A methionine on a helix sits in the middle of our site, with hydrophobic side chains around it and an aspartate and an arginine along the same helix. The target is a DUF982 domain-containing protein from Mesorhizobium, possibly just one domain of it, and the binder is a nanobody.

Target sequence: MMEAVFPSRTYLSSDDLDMLTRIFADHCQAFRIPAGPEQDDVARLIMVLFISGTDDADDIRAALTASRPVH

Starting nanobody: QVQLVESGGGLVQAGGSLRLACIASGRTSFLNNMAWFRQAPGKEREFVAAINLRDGSTYYGESVKGRFTISRDNAKNTVYLQMNRLKPEDTAVYFCAAGWPFIPISPSPESYSFWGQGTQVTVSS

The two are predicted to dock like this:
Amino acid sequence: MMEAVFPSRTYLSSDDLDMLTRIFADHCQAFRIPAGPEQDDVARLIMVLFISGTDDADDIRAALTASRPVH
Amino acid sequence: QVQLVESGGGLVQAGGSLRLACIASGRTSFLNNMAWFRQAPGKEREFVAAINLRDGSTYYGESVKGRFTISRDNAKNTVYLQMNRLKPEDTAVYFCAAGWPFIPISPSPESYSFWGQGTQVTVSS
């Protein structure tokens, strides 16, 4: 059985930082997420995705939207 | 993922100086912005100073500008706060803080997710 292994990231380049900054700001603005625990949850998910190898901005944005609570 | 430990607090006479240190450990390669806050009894946390660890830009609260200097030693994963010409009004618990790398420097404590335990600074008259 062959496992898919994605590389773990150990650093954050300037380009990566710029991308993640824009994703975070756009998502929090679009959903009116206030500073504090809610933004912390968004930031934590972004970092988990990035560290585990997701580096496509659209994929990260989609994962953030999909993770929102259902009403 | 990041732990912060402050040191260097203590008792000092007005006009004196202290140097605080904040040592970071854990996933420090992801750090970008670090800050100092302080809290006196019965008051809300007050922004003191912040530094961008990547480009060295510094920011100061109005009440400390010209007297306090924030600096970094990236090789030691340490940020310092040099406090000169201390006043009794500077008496507080001083906290080191860090945020997620893509959250910009802000005077609001809500923008920072990682905090040290605090170190007491007491300035006697």

Numbering runs sequentially along each chain, not by an antibody scheme. All structures and effects on binding here are a model's predictions, and none has been measured.

The nanobody's CDR1 lies against the target's Thr10 to Leu12 loop, Met47 and Ile51. CDR2 reaches the target's Leu12 and Leu17, while CDR3 covers the helices bearing Phe24 and Met47. Each design is made from, and compared with, the best so far, which we call the reference.

Problem. The binder's Arg54, in CDR2, hydrogen-bonds to the backbone of the target's Leu12 and rests on Leu17. Can you say whether R54Y improves affinity?

Solution. No, predicted affinity drops sharply, and the model cannot place the binder with confidence. Tyrosine probably cannot reproduce the backbone hydrogen bond made by the long, flexible arginine.

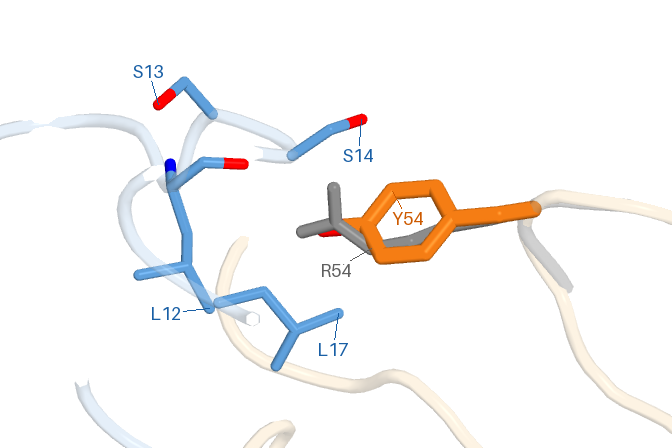
R54Y beside the target's Leu12 and Leu17, with the old side chain gray, the new one orange and target residues blue. In every panel, a dashed line is a polar contact in that particular model; the text counts only contacts that most of the models share.

Problem. In the binder's CDR3, Trp100 hydrogen-bonds to the target's Asp40 and lies against Ala43, Arg44 and Met47, while Ser108 makes no lasting contact. True or false: W100F/S108D binds less tightly than the reference.

Solution. False; it is predicted to bind more tightly and becomes the reference. Phe100 gives up the hydrogen bond but keeps the other three contacts, and Asp108 just grazes the target's Ala35. That bond seems dispensable, though we cannot tell which mutation brings the gain.

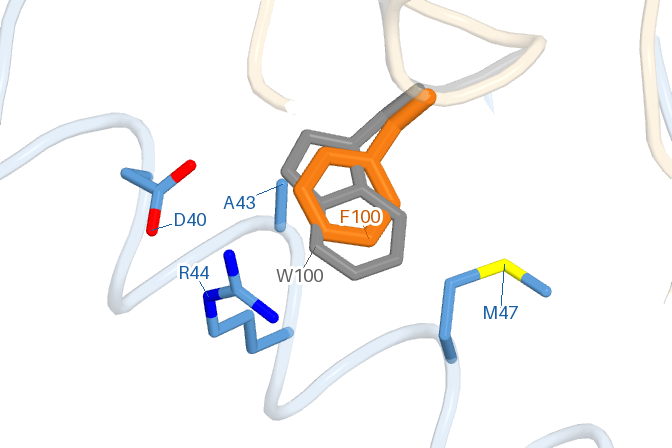
W100F with the target's Asp40, Ala43, Arg44 and Met47.

Problem. The binder's Phe100 covers the target's Ala43, Arg44 and Met47, and its Glu110, also in CDR3, now touches Gly36. Should F100D/E110N be avoided?

Solution. Yes, predicted binding falls steeply, with no reliable pose. Aspartate puts a negative charge on a largely nonpolar patch near the target's Asp40, a plausible cause, but E110N may contribute.

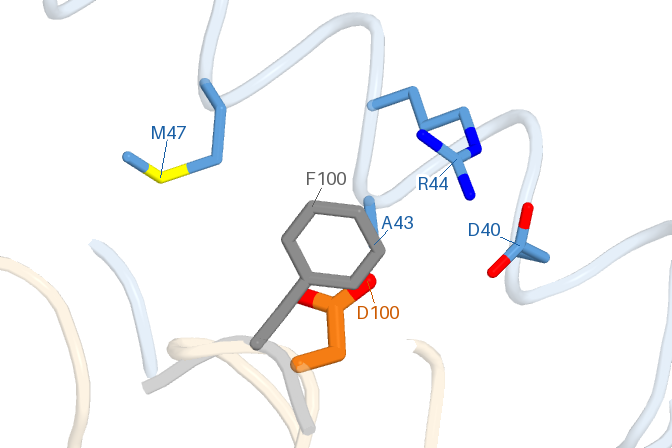
F100D with the target's Asp40, Ala43, Arg44 and Met47.

Problem. The binder's Arg54 meets the target's Leu12 and Leu17, and its Phe100 meets Ala43, Arg44 and Met47. Does R54Y/F100L improve or worsen binding?

Solution. It greatly worsens predicted binding, leaving the pose uncertain. R54Y was already damaging alone, so we learn little about the leucine.

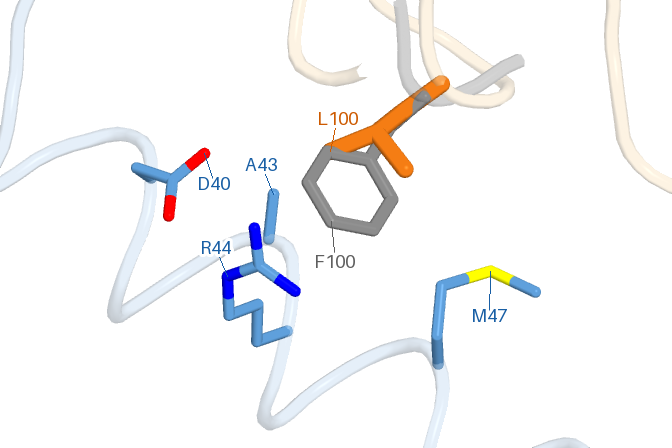
F100L with the target's Asp40, Ala43, Arg44 and Met47.

Problem. The binder's Pro101, in CDR3, nestles against the target's Leu12 and Met47. Would you tell me whether P101M improves affinity?

Solution. No, computed affinity is far lower, and no convincing pose emerges. Methionine is hydrophobic too, but it is longer and lacks the backbone constraint with which proline probably shapes this loop.

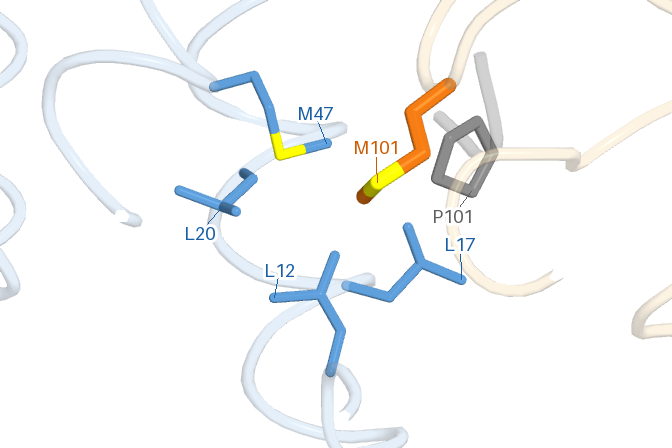
P101M among the target's Leu12, Leu17, Leu20 and Met47.

Problem. In the binder's CDR1, Phe30 contacts the target's Thr10, Tyr11, Leu12, Met47 and Ile51, while Asn32 brushes Leu17. True or false: F30G/N32T binds less tightly than the reference.

Solution. True, it is expected to bind much less tightly, and its placement is unclear. Glycine removes a ring that bridges the target's loop and helix. That is the likelier cause, although the two mutations are not separated.

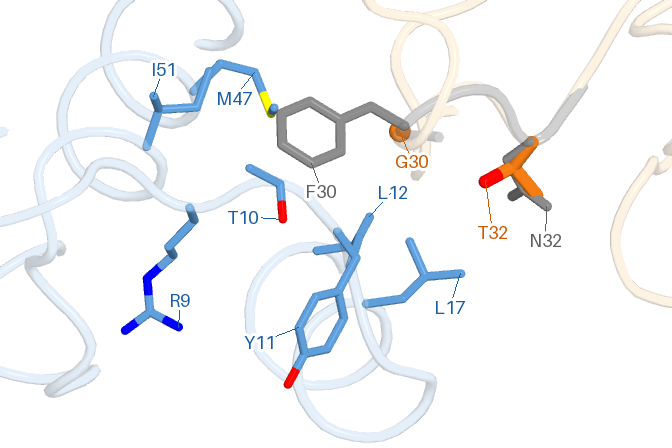
F30G/N32T near the target's Thr10, Tyr11, Leu12, Leu17, Met47 and Ile51.

Problem. The binder's Phe100 sits on the target's Ala43, Arg44 and Met47, and its Ile103, further along CDR3, leans on Phe24. Should we steer clear of F100L/I103L?

Solution. Yes, modelled binding drops heavily, and the model settles on no dependable arrangement. Both positions stay hydrophobic, which suggests that shape matters, but either mutation could be responsible.

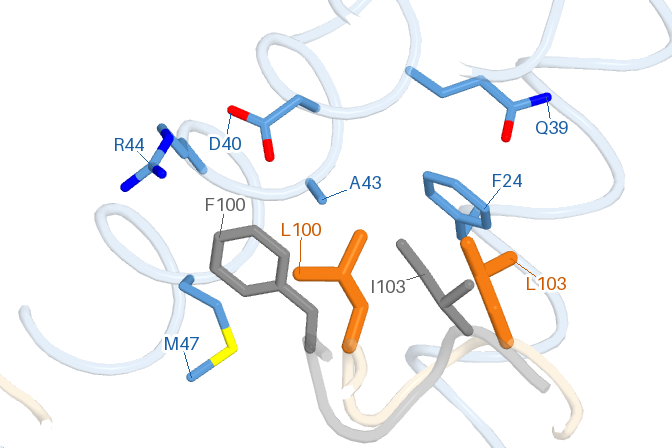
F100L/I103L with the target's Phe24, Asp40, Ala43, Arg44 and Met47.

Problem. In the reference carrying W100F/S108D, the binder's Arg54 still bonds to the target's Leu12 backbone and touches Leu17. Does R54Y alone help or hurt here?

Solution. It hurts predicted binding badly, again without a trustworthy pose. The CDR3 mutations apparently do not compensate for losing the arginine.

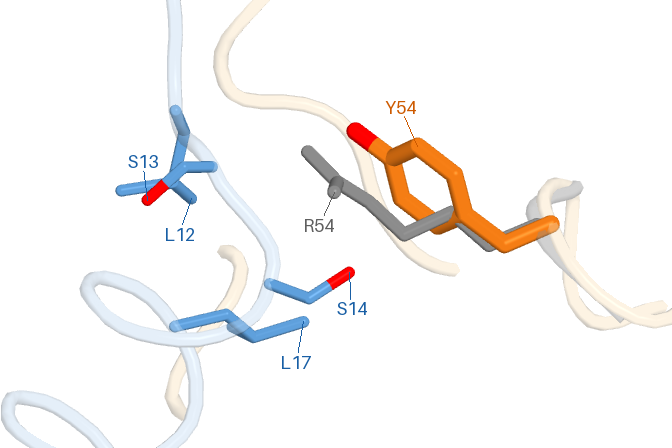
R54Y beside the target's Leu12, Ser13, Ser14 and Leu17.

Problem. The binder's Ser113, late in CDR3, hydrogen-bonds to the target's Asp40. Can you say whether S113A improves affinity?

Solution. No, predicted affinity plunges, and the pose becomes doubtful. Only a hydroxyl is removed, so its bond probably matters, perhaps especially now that position 100 offers Asp40 none.

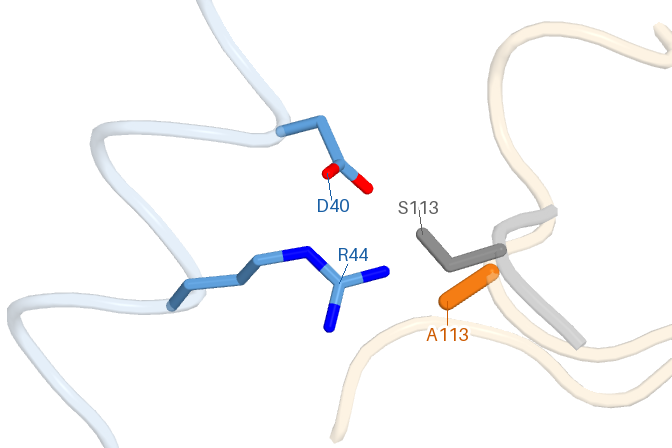
S113A near the target's Asp40 and Arg44.

Problem. The binder's Glu110 lies against Gly36 in a target loop. True or false: E110R binds less tightly than the reference.

Solution. False; modelled binding is tighter, and this design becomes the reference. Arg110 contacts both Ala35 and Gly36 of the target. Its longer side chain may cover the loop better, and positive charge may suit a stretch containing the target's Glu38, Asp40 and Asp41, though no salt bridge appears.

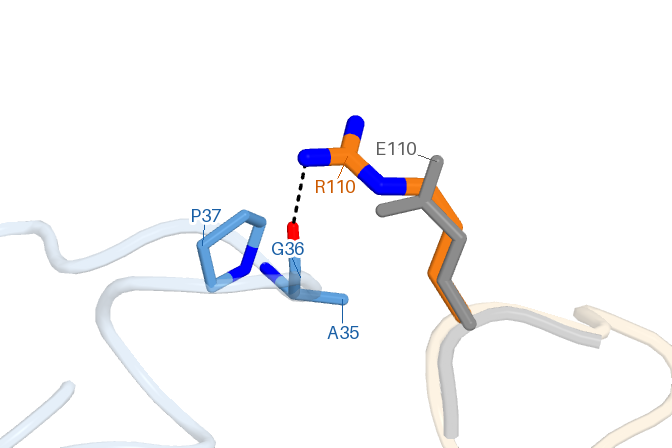
E110R beside the target's Ala35, Gly36 and Pro37.

Problem. The binder's Ile103 rests on the target's Phe24. Should I103K be avoided?

Solution. Yes, binding is predicted to be far weaker. Yet Lys103 still touches the target's Phe24 and forms a salt bridge with Asp40, which the binder's Phe100 now contacts too. These contacts do not explain the loss. Perhaps pulling a charge out of water beside an aromatic ring costs more than the salt bridge repays.

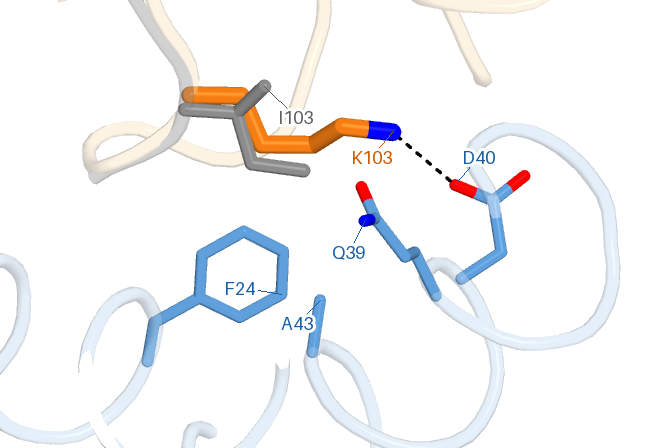
I103K with the target's Phe24, Gln39, Asp40 and Ala43.

Problem. The binder's Phe100 lies across the target's Ala43, Arg44 and Met47. Does F100L, on its own, improve or worsen binding?

Solution. It severely worsens computed binding, and no credible pose is found. With leucine isolated, we can infer that this stretch of helix favors a broad, flat ring, which both tryptophan and phenylalanine supply.

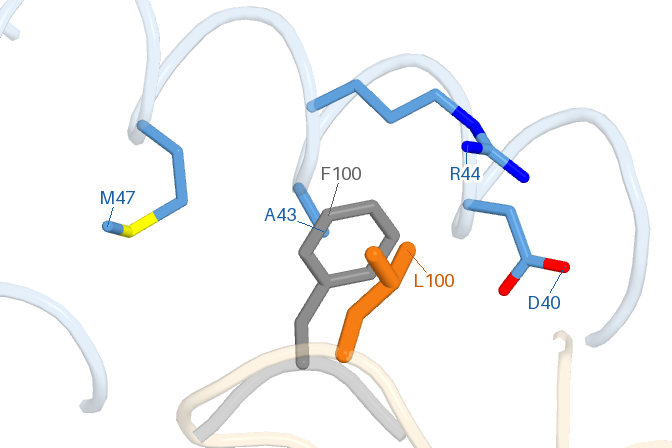
F100L facing the target's Asp40, Ala43, Arg44 and Met47.

Problem. Take the binder's Phe100 again, with the same contacts to the target's Ala43, Arg44 and Met47. Would you tell me whether F100M improves affinity?

Solution. No, expected affinity is much lower, and the model is unsure where the binder sits. Methionine has reach and flexibility but no flat face, consistent with a preference for an aromatic ring.

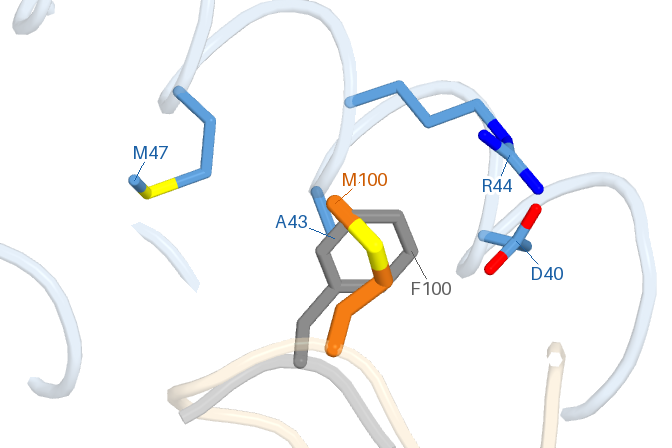
F100M facing the target's Asp40, Ala43, Arg44 and Met47.

Problem. The binder's Arg54 bonds to the target's Leu12 backbone and touches Leu12 and Leu17, while its Pro101 meets Leu12 and Met47. True or false: R54Y/P101S binds less tightly than the reference.

Solution. True, predicted binding is far weaker, with no secure placement. Serine may loosen the loop and lose nonpolar contact, but R54Y could account for the result by itself.

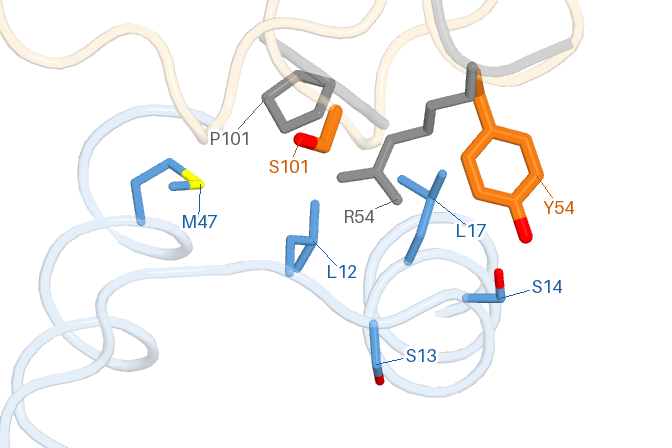
R54Y/P101S near the target's Leu12, Leu17 and Met47.

Problem. The binder's Phe114, at the end of CDR3, only skims the target's Arg44. Should F114E be avoided?

Solution. Yes, modelled binding drops steeply and the pose is unresolved, although glutamate might in principle pair with arginine. So faint a contact does not explain the loss; the ring may instead support CDR3 from within the nanobody.

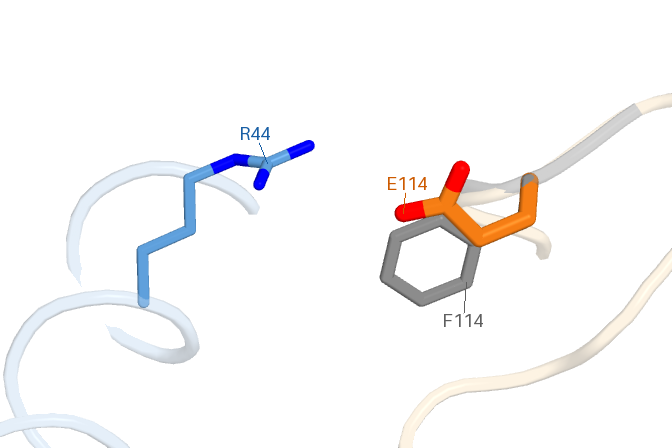
F114E near the target's Arg44.

Problem. The binder's Ile103 still leans on the target's Phe24. Does I103V improve or worsen binding?

Solution. It improves predicted binding, giving us a new reference. Val103 keeps the contact with the target's Phe24, so the contacts offer no explanation. Valine remains nonpolar and branched close to the backbone, and with one carbon fewer it may fit more comfortably.

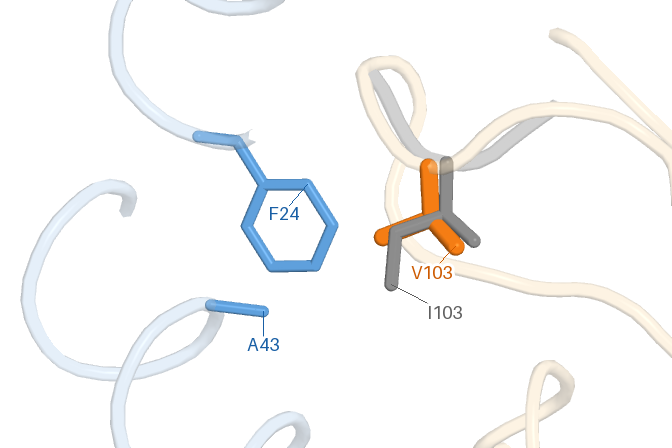
I103V with the target's Phe24 and Ala43.

Problem. The binder's Phe100 covers the target's Ala43, Arg44 and Met47, while its Phe102 sits among Leu20, Thr21, Phe24, Ala43, Ile46 and Met47. Can you say whether F100L/F102W improves affinity?

Solution. No, predicted affinity falls a long way, and no firm pose remains. Tryptophan may crowd the pocket, but F100L is harmful alone, so we cannot judge F102W separately.

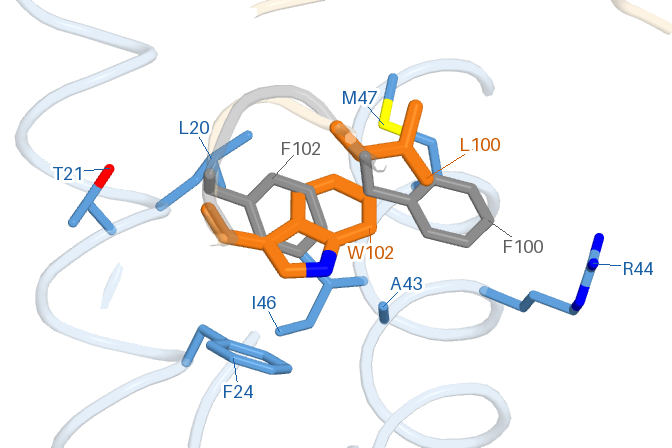
F100L/F102W among the target's Leu20, Thr21, Phe24, Ala43, Arg44, Ile46 and Met47.

The best design overall carries W100F/I103V/S108D/E110R. It has a confidently modelled interface and is predicted to bind far better than the starting nanobody.

Final sequence: QVQLVESGGGLVQAGGSLRLACIASGRTSFLNNMAWFRQAPGKEREFVAAINLRDGSTYYGESVKGRFTISRDNAKNTVYLQMNRLKPEDTAVYFCAAGFPFVPISPDPRSYSFWGQGTQVTVSS

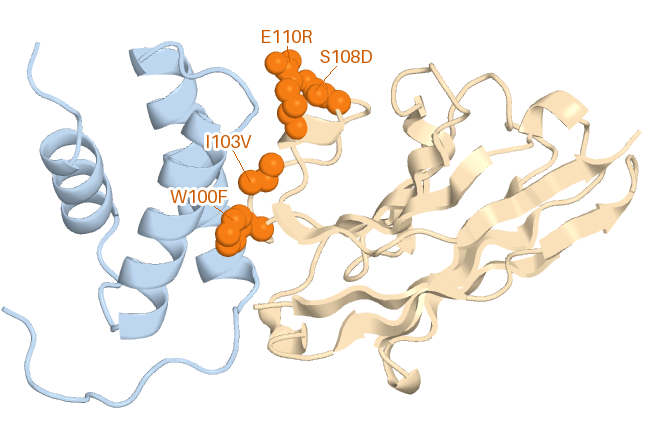
The final complex, with the target pale blue, the binder pale orange and side chains that differ from the start as orange spheres.

What, then, does this target want? The predictions favor a hydrophobic cover around its Met47, built from the binder's Phe30, an aromatic ring at 100, Pro101 and Phe102, although Phe30 and Phe102 are never mutated alone. They favor a small, branched, nonpolar side chain at binder position 103 against the target's Phe24.

Around that core, they favor the binder's Arg54 bonding to the target's Leu12 backbone, Ser113 bonding to Asp40, and Arg110 lying on Ala35 and Gly36. The binder's Asp108 is retained, but its own contribution is unknown.

In the binder, the predictions argue against nonaromatic side chains at 100, tyrosine at 54, methionine at 101 and removal of the hydroxyl at 113. They also disfavor lysine at 103, despite its salt bridge, and glutamate at 114, even though Phe114 hardly meets the target.